# Substitutions in a nanobody against a DUF3368 domain-containing protein

The target is a DUF3368 domain-containing protein from Chloroflexota, possibly a single domain of it.

Target sequence: MSRRWVLNASPVIILAKINHAWLFKKLADEVIMPQAVAEEINVGPPHDNAVSLLKKGYFQIIDEFNILPEIIAWDLGKGETAVLSYVYANPKWTAILDDGLARKCAKSFLLSVKGTLGIVLLAKKHGIIPSASDVLHGLKQVDYRIDDKVIEKALWKTVGEAWKS

Starting nanobody, numbered sequentially along the chain: QVQLVESGGGLVQVGGSLRLSCVVSGSTFGYNPIGWYRQAPGKRREMVADIDGDDFPFYAGSVKGRFTISRDNAKKTSYLQMNNVKPEDTGVYYCRLDAIKSYWGQGTQVTVSS

The two are predicted to dock like this:
């Protein structure tokens, strides 16, 4: 079964800050980014790692799909709306996003969703990285905001690693 | 203690070829991006090429089509194949490993002569 991921801005920005955006391409067979998401990333500082990756042409950008009224009704950001509209119309794809309201929207429509934490855990599970906890500590140092109790539980249950905050 | 050691630098004639190597020790090489930078006398250090964990290379415009970056994960080594070299390629070449934090090598001198 091939993995097909549609990227939102937040997971790209935060993983790029610790030089781990390659995880997307290593873990998924197909990776795309809506134009609206690329535009959101490009608003950031010019030397931001994610902005640099866009300038290099690192991601496949898409802009030819409908934005759905069902998704617009949730009043999410433009990037999140684009990501979820695509997955709604293409249910074999997974939305890669972290925002709580966006994740709630995805779940209400039974859409496949995965966040930054899930990507890091998947990477460890597949032996792509030697330590999920080391990556998560690196993310916390660059403003990844997630409850330490959520991290601790997820690390232990999925990959058997301890969490030391 | 992560160490990066560049080698293969030296004197090369205009239009010639040279291959640089960067051996990484003391840490996992893994899928972490590795890149090559260069610094000419009186100039800022600039990116030449890098290659990420899924072997996708990027090149500076000034070297695209002439240089090829590669990696051998079993040997924890990156290579920079420099073909059709020009006088402006002269400088000290450094490798950089981009793990959670970045590590630099000591550099190797490349001198392009006519």

All structures and binding outcomes here are computed predictions, not laboratory measurements.

## Ile100Arg

The first parent, the design against which a mutant is compared, is the starting nanobody. Its Ile100, in CDR3, rests against target Asp134 and Val135. With arginine here, predicted binding is greatly reduced, and the mutant cannot be placed reliably on the target. Although arginine could in principle pair with the aspartate, the neighbouring valine probably favors a compact, nonpolar partner.

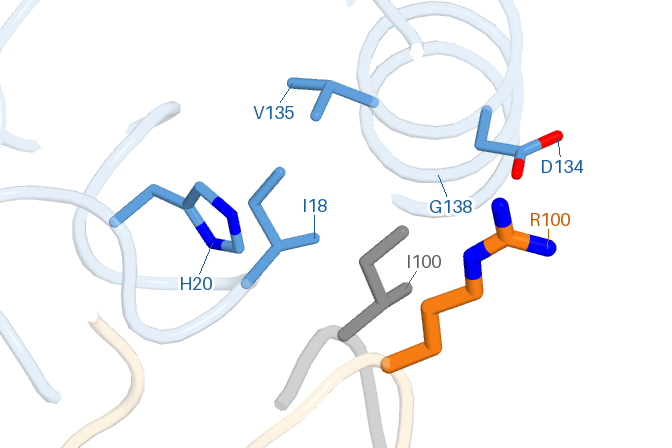
Ile100Arg overlaid on the parent's pose near target Ile18, Asp134 and Val135, with the old side chain gray, the new one orange and target residues blue. These views use one predicted model apiece and draw its polar contacts as dashes; some don't hold up in repeat predictions, and the text doesn't count them.

## Gly53Tyr

Gly53, in CDR2, makes no consistent contact with the target. Tyrosine leaves predicted binding sharply reduced and the docking uncertain. The loop may need a backbone conformation that glycine adopts easily, or there may be no room for a ring.

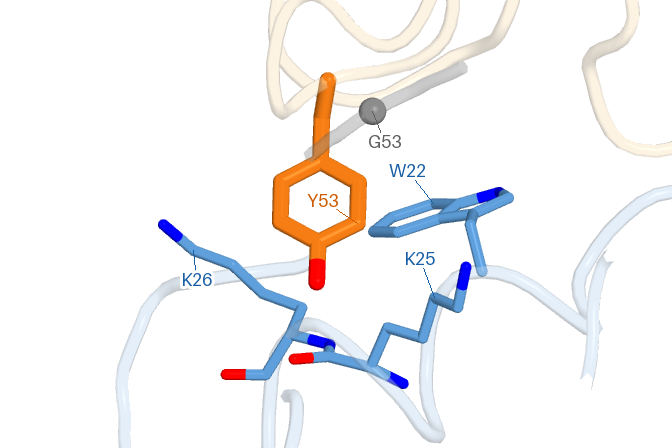
Gly53Tyr beside target Trp22, Lys25 and Lys26.

## Phe58Gln

The binder's Phe58, also in CDR2, lies against target Lys56. Predicted binding is much reduced by glutamine, and no dependable complex emerges. An aromatic face can cover the hydrocarbon stem of a lysine, a role that a flexible polar amide probably fills poorly.

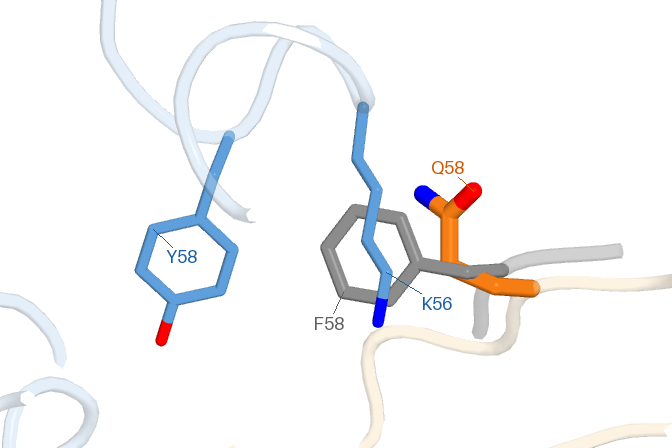
Phe58Gln with target Lys56 and Tyr58.

## Ala99Pro + Ile100Leu

In CDR3, the backbone of Ala99 hydrogen-bonds to target Asn19, while Ile100 touches target Asp134 and Val135. The double mutant has greatly reduced predicted binding and no well-defined position on the target. Proline restricts the backbone and removes its amide hydrogen, while leucine moves the side-chain branch outward. Either could disturb the loop's fit, and their effects cannot be separated.

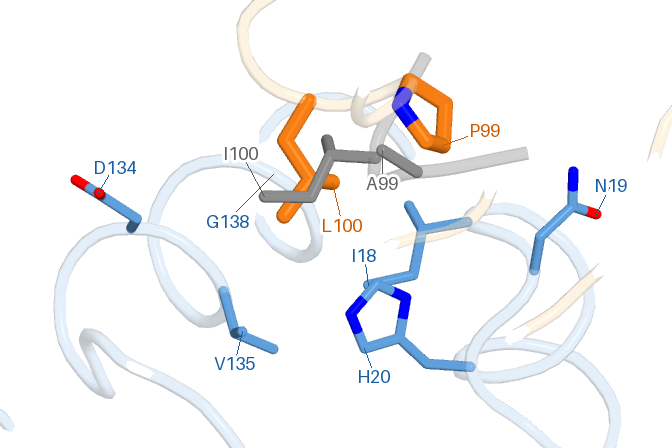
Ala99Pro + Ile100Leu near target Asn19, Asp134 and Val135.

## Asp54Glu

Asp54, in CDR2, touches target Lys25. Lengthening it to glutamate leaves predicted binding essentially unchanged, and the substitution is not kept. Glu54 reaches both Lys25 and Lys26 of the target and forms a salt bridge with the latter. Such a pair may gain little, since both charges are already well solvated by water.

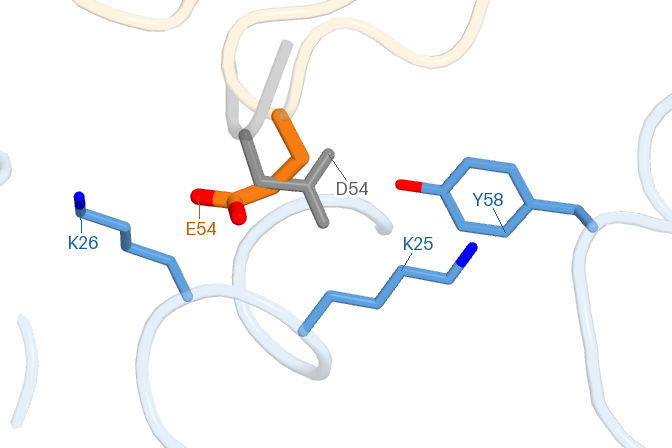
Asp54Glu with target Lys25 and Lys26.

## Asp54Thr + Asp98Thr

This mutant replaces two aspartates: Asp54, beside target Lys25, and Asp98 in CDR3, beside target Asn19. Predicted binding is improved, and the mutant becomes the parent. Thr54 contacts target Trp22, Lys25 and Lys26, and Thr98 stays against target Asn19, although the binder's Ile100 loses touch with target Val135. Threonine's methyl group may suit the tryptophan and lysine stems around position 54, but this pair alone cannot show which substitution helps.

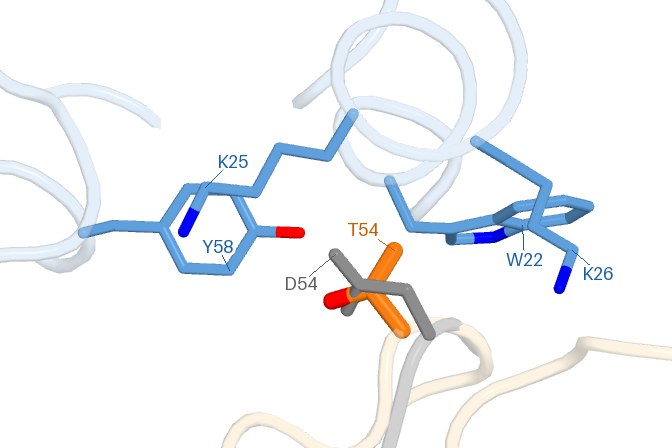
Asp54Thr with target Trp22, Lys25 and Lys26.

## Tyr31Phe

Tyr31, in CDR1, nestles against target Trp22, Lys26 and Ile128. When phenylalanine removes its hydroxyl, predicted binding is about the same, so the parent stands. Phe31 keeps all these partners, which suggests that the ring does the work.

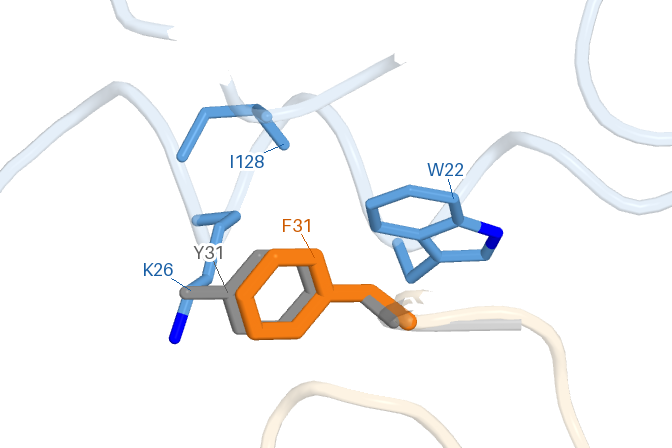
Tyr31Phe with target Trp22, Lys26 and Ile128.

## Asp52Pro

Asp52, in CDR2, touches target Trp22 and Tyr58 and hydrogen-bonds to the tyrosine. Proline brings a large reduction in predicted binding, with no trustworthy docking. Its side chain cannot hydrogen-bond, and its constrained backbone may bend the loop out of register.

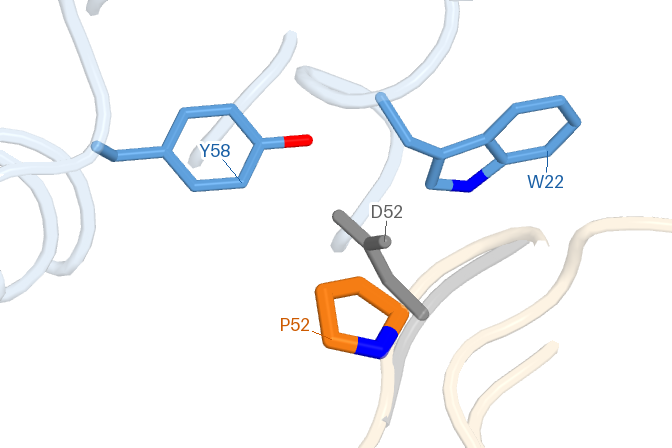
Asp52Pro overlaid on the parent's pose, with target Trp22 and Tyr58.

## Tyr31Leu

Leucine now replaces the Tyr31 ring that meets target Trp22, Lys26 and Ile128. Predicted binding is reduced. Leu31 still touches the tryptophan and lysine but no longer reaches target Ile128. Since phenylalanine is tolerated, the position seems to need the length and flat face of a ring as well as hydrophobicity.

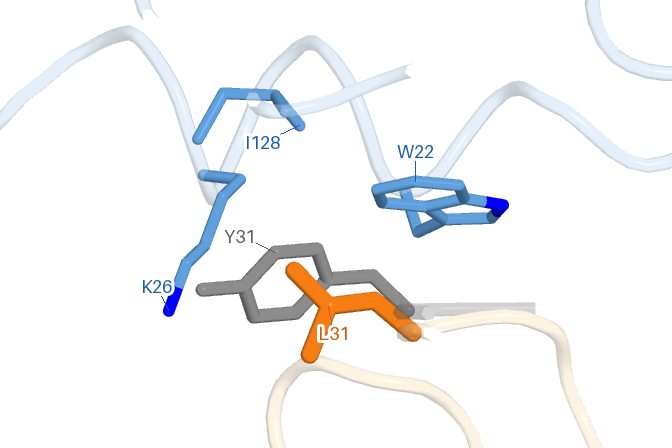
Tyr31Leu with target Trp22, Lys26 and Ile128.

## Phe56Lys

In this parent, Phe56 of CDR2 lies against target Lys56 and Tyr58. Substituting lysine greatly reduces predicted binding and leaves the complex poorly defined. The likely costs are the loss of ring-to-ring contact and a new positive charge beside the target's own lysine.

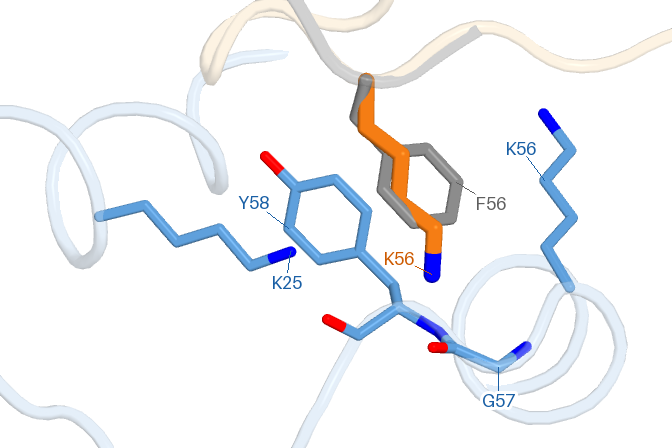
Phe56Lys overlaid on the parent's pose, with target Lys56, Gly57 and Tyr58.

## Gly30Asp + Thr54Asp

Gly30, in CDR1, has no persistent target partner, whereas Thr54 touches target Trp22, Lys25 and Lys26. With aspartate at both positions, predicted binding is severely reduced and no reliable arrangement is found. The starting design docks with Asp54, which casts suspicion on the loss of a flexible glycine next to the binder's Tyr31. Gly30Asp is not tested alone, however, so the cause remains open.

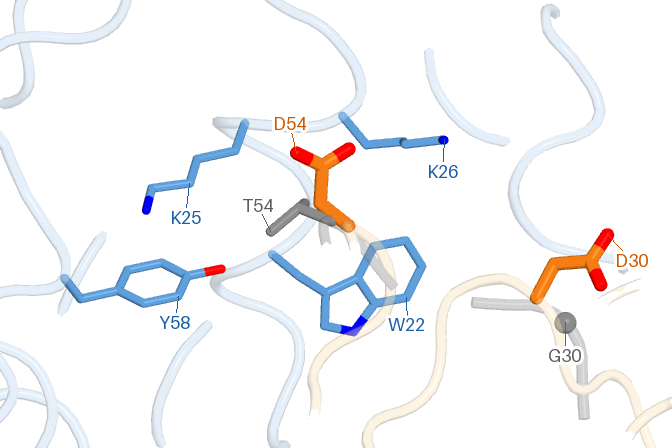
Gly30Asp + Thr54Asp overlaid on the parent's pose, near target Trp22, Lys25 and Lys26.

## Ala99Trp

Tryptophan replaces the small Ala99, whose backbone hydrogen-bonds to target Asn19. Predicted binding is strongly reduced. Trp99 finds target His20 and Pro130, and the binder's Phe58 gains contact with target Tyr58. The backbone hydrogen bond disappears, however, as does the salt bridge from binder Asp50 to target Lys56. The bulky indole probably shifts the whole nanobody, trading well-placed polar bonds for less useful contacts.

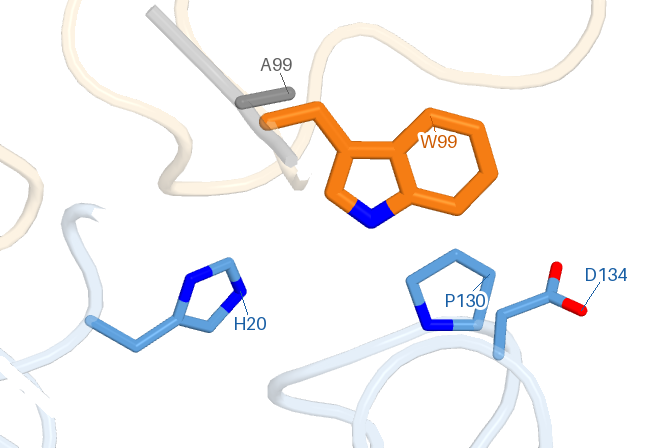
Ala99Trp with target His20, Pro130 and Asp134.

## Phe56Met

Methionine offers an uncharged replacement for the Phe56 ring that meets target Lys56 and Tyr58. The result is a large reduction in predicted binding. Met56 holds no lasting contact, and although binder Phe58 picks up target Tyr58, Asp50 loses its salt bridge and Thr54 leaves target Trp22. Because both lysine and methionine fare badly, the missing ring is a likelier explanation than charge alone.

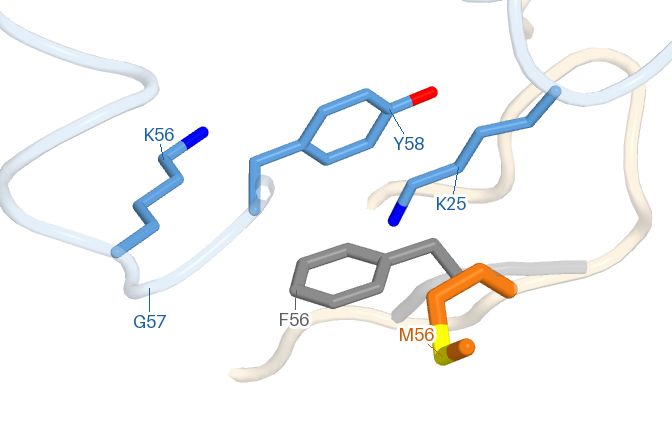
Phe56Met with target Lys56, Gly57 and Tyr58.

## Thr98Asp

This substitution restores the original aspartate at position 98, where threonine touches target Asn19. Predicted binding is improved, giving a new parent. Asp98 touches the same asparagine, binder Ile100 regains target Val135, and binder Asp52 loses target Trp22. Aspartate may hold CDR3 in a better shape, though the contacts do not show how. This parent differs from the start only by Asp54Thr, so that substitution accounts for the gain so far.

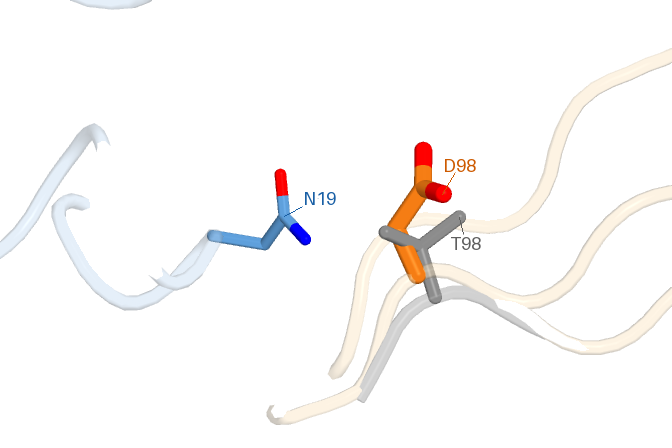
Thr98Asp beside target Asn19.

## Asp50Gly

Asp50, in CDR2, forms a salt bridge with target Lys56. With glycine in its place, predicted binding is reduced. Gly50 has no regular partner, and binder Phe56 slips off the lysine, although binder Asp52 and Phe58 gain target Trp22 and Tyr58, respectively. The salt bridge may hold the lysine where the binder's rings can cover it.

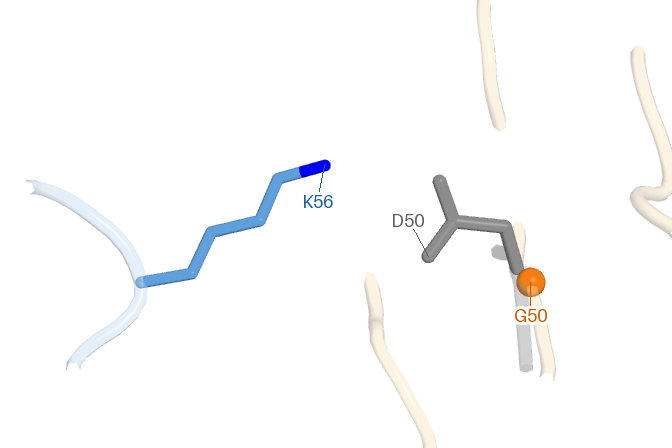
Asp50Gly beside target Lys56.

## Tyr31Phe with Asp98 restored

Tyr31 still contacts target Trp22, Lys26 and Ile128 in the current parent. Exchanging it for phenylalanine leaves predicted binding effectively unchanged, and tyrosine is retained. The contacts are again preserved, so the hydroxyl appears dispensable in both backgrounds.

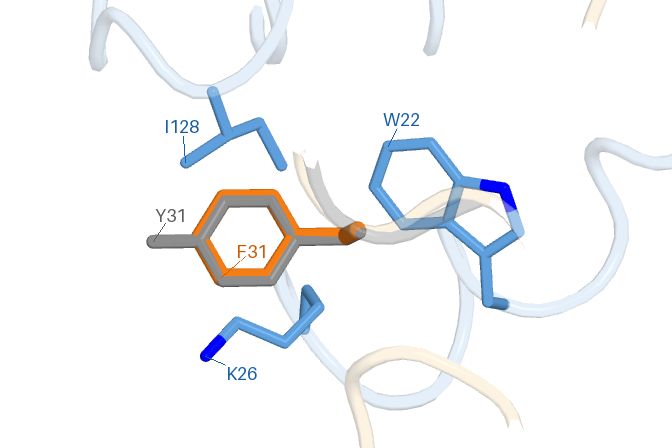
Tyr31Phe among target Trp22, Lys26 and Ile128.

## Asp52Tyr

In this parent, Asp52 touches and hydrogen-bonds to target Tyr58. Tyrosine improves predicted binding and is carried forward. Its ring lies against target Ala21, Trp22, Leu53 and Tyr58, and it hydrogen-bonds to the backbone of Ala21. Binder Thr54 gives up its packing against target Trp22, Lys25 and Lys26. The ring probably fills a largely nonpolar recess that aspartate leaves open, while still supplying the hydrogen bond that a proline side chain cannot.

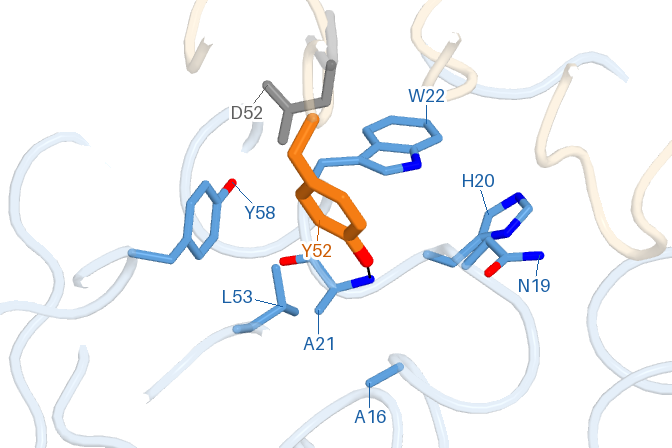
Asp52Tyr with target Ala21, Trp22, Leu53 and Tyr58.

## Asp50Ser

Serine replaces the Asp50 that pairs with target Lys56, keeping a polar group but removing the charge. Predicted binding is greatly reduced, and the parent stands. Ser50 makes no sustained contact, and a new one between binder Pro33 and target Asn19 does not compensate. Both serine and glycine point to a need for the carboxylate, although the contacts do not explain why serine, on a different parent, costs more.

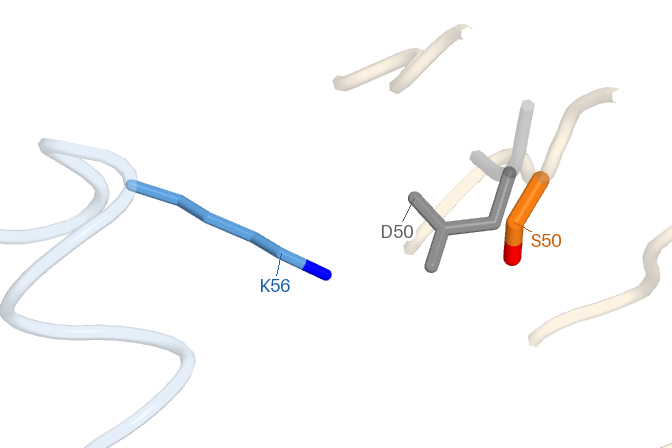
Asp50Ser beside target Lys56.

## The final design

The best design carries Asp52Tyr + Asp54Thr. Its predicted binding is greatly improved over the start, and its interface is modelled with confidence.

Final sequence: QVQLVESGGGLVQVGGSLRLSCVVSGSTFGYNPIGWYRQAPGKRREMVADIYGTDFPFYAGSVKGRFTISRDNAKKTSYLQMNNVKPEDTGVYYCRLDAIKSYWGQGTQVTVSS

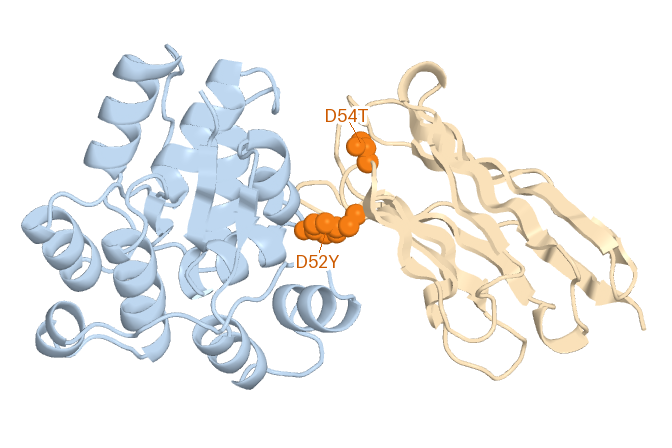
The whole final complex, with the target pale blue, the binder pale orange and the side chains that differ from the start as orange spheres.

## What this target wants from a binder

The predictions favor aromatic side chains around target Trp22 and Tyr58. Binder position 31 takes tyrosine or phenylalanine to span target Trp22, Lys26 and Ile128, with binder Pro33 also touching the tryptophan. Position 52 is best served by tyrosine, which combines nonpolar contact with a hydrogen bond to the target backbone. At position 54, threonine is preferred to an acid, and in the final model it hydrogen-bonds to target Lys26.

Target Lys56 calls for both charge and cover: a salt bridge from binder Asp50 and the rings of binder Phe56 and Phe58, the first of which also meets target Gly57 and Tyr58. In CDR3, the predictions favor Asp98 and a small Ala99 at target Asn19, with Ile100 against target Ile18, Asp134 and Val135.

They weigh against replacing the binder's rings with flexible chains, removing the charge at position 50, placing proline at 52, adding bulk at 53 or 99, and putting arginine at 100. New contacts appear to help only when the existing anchors stay in place.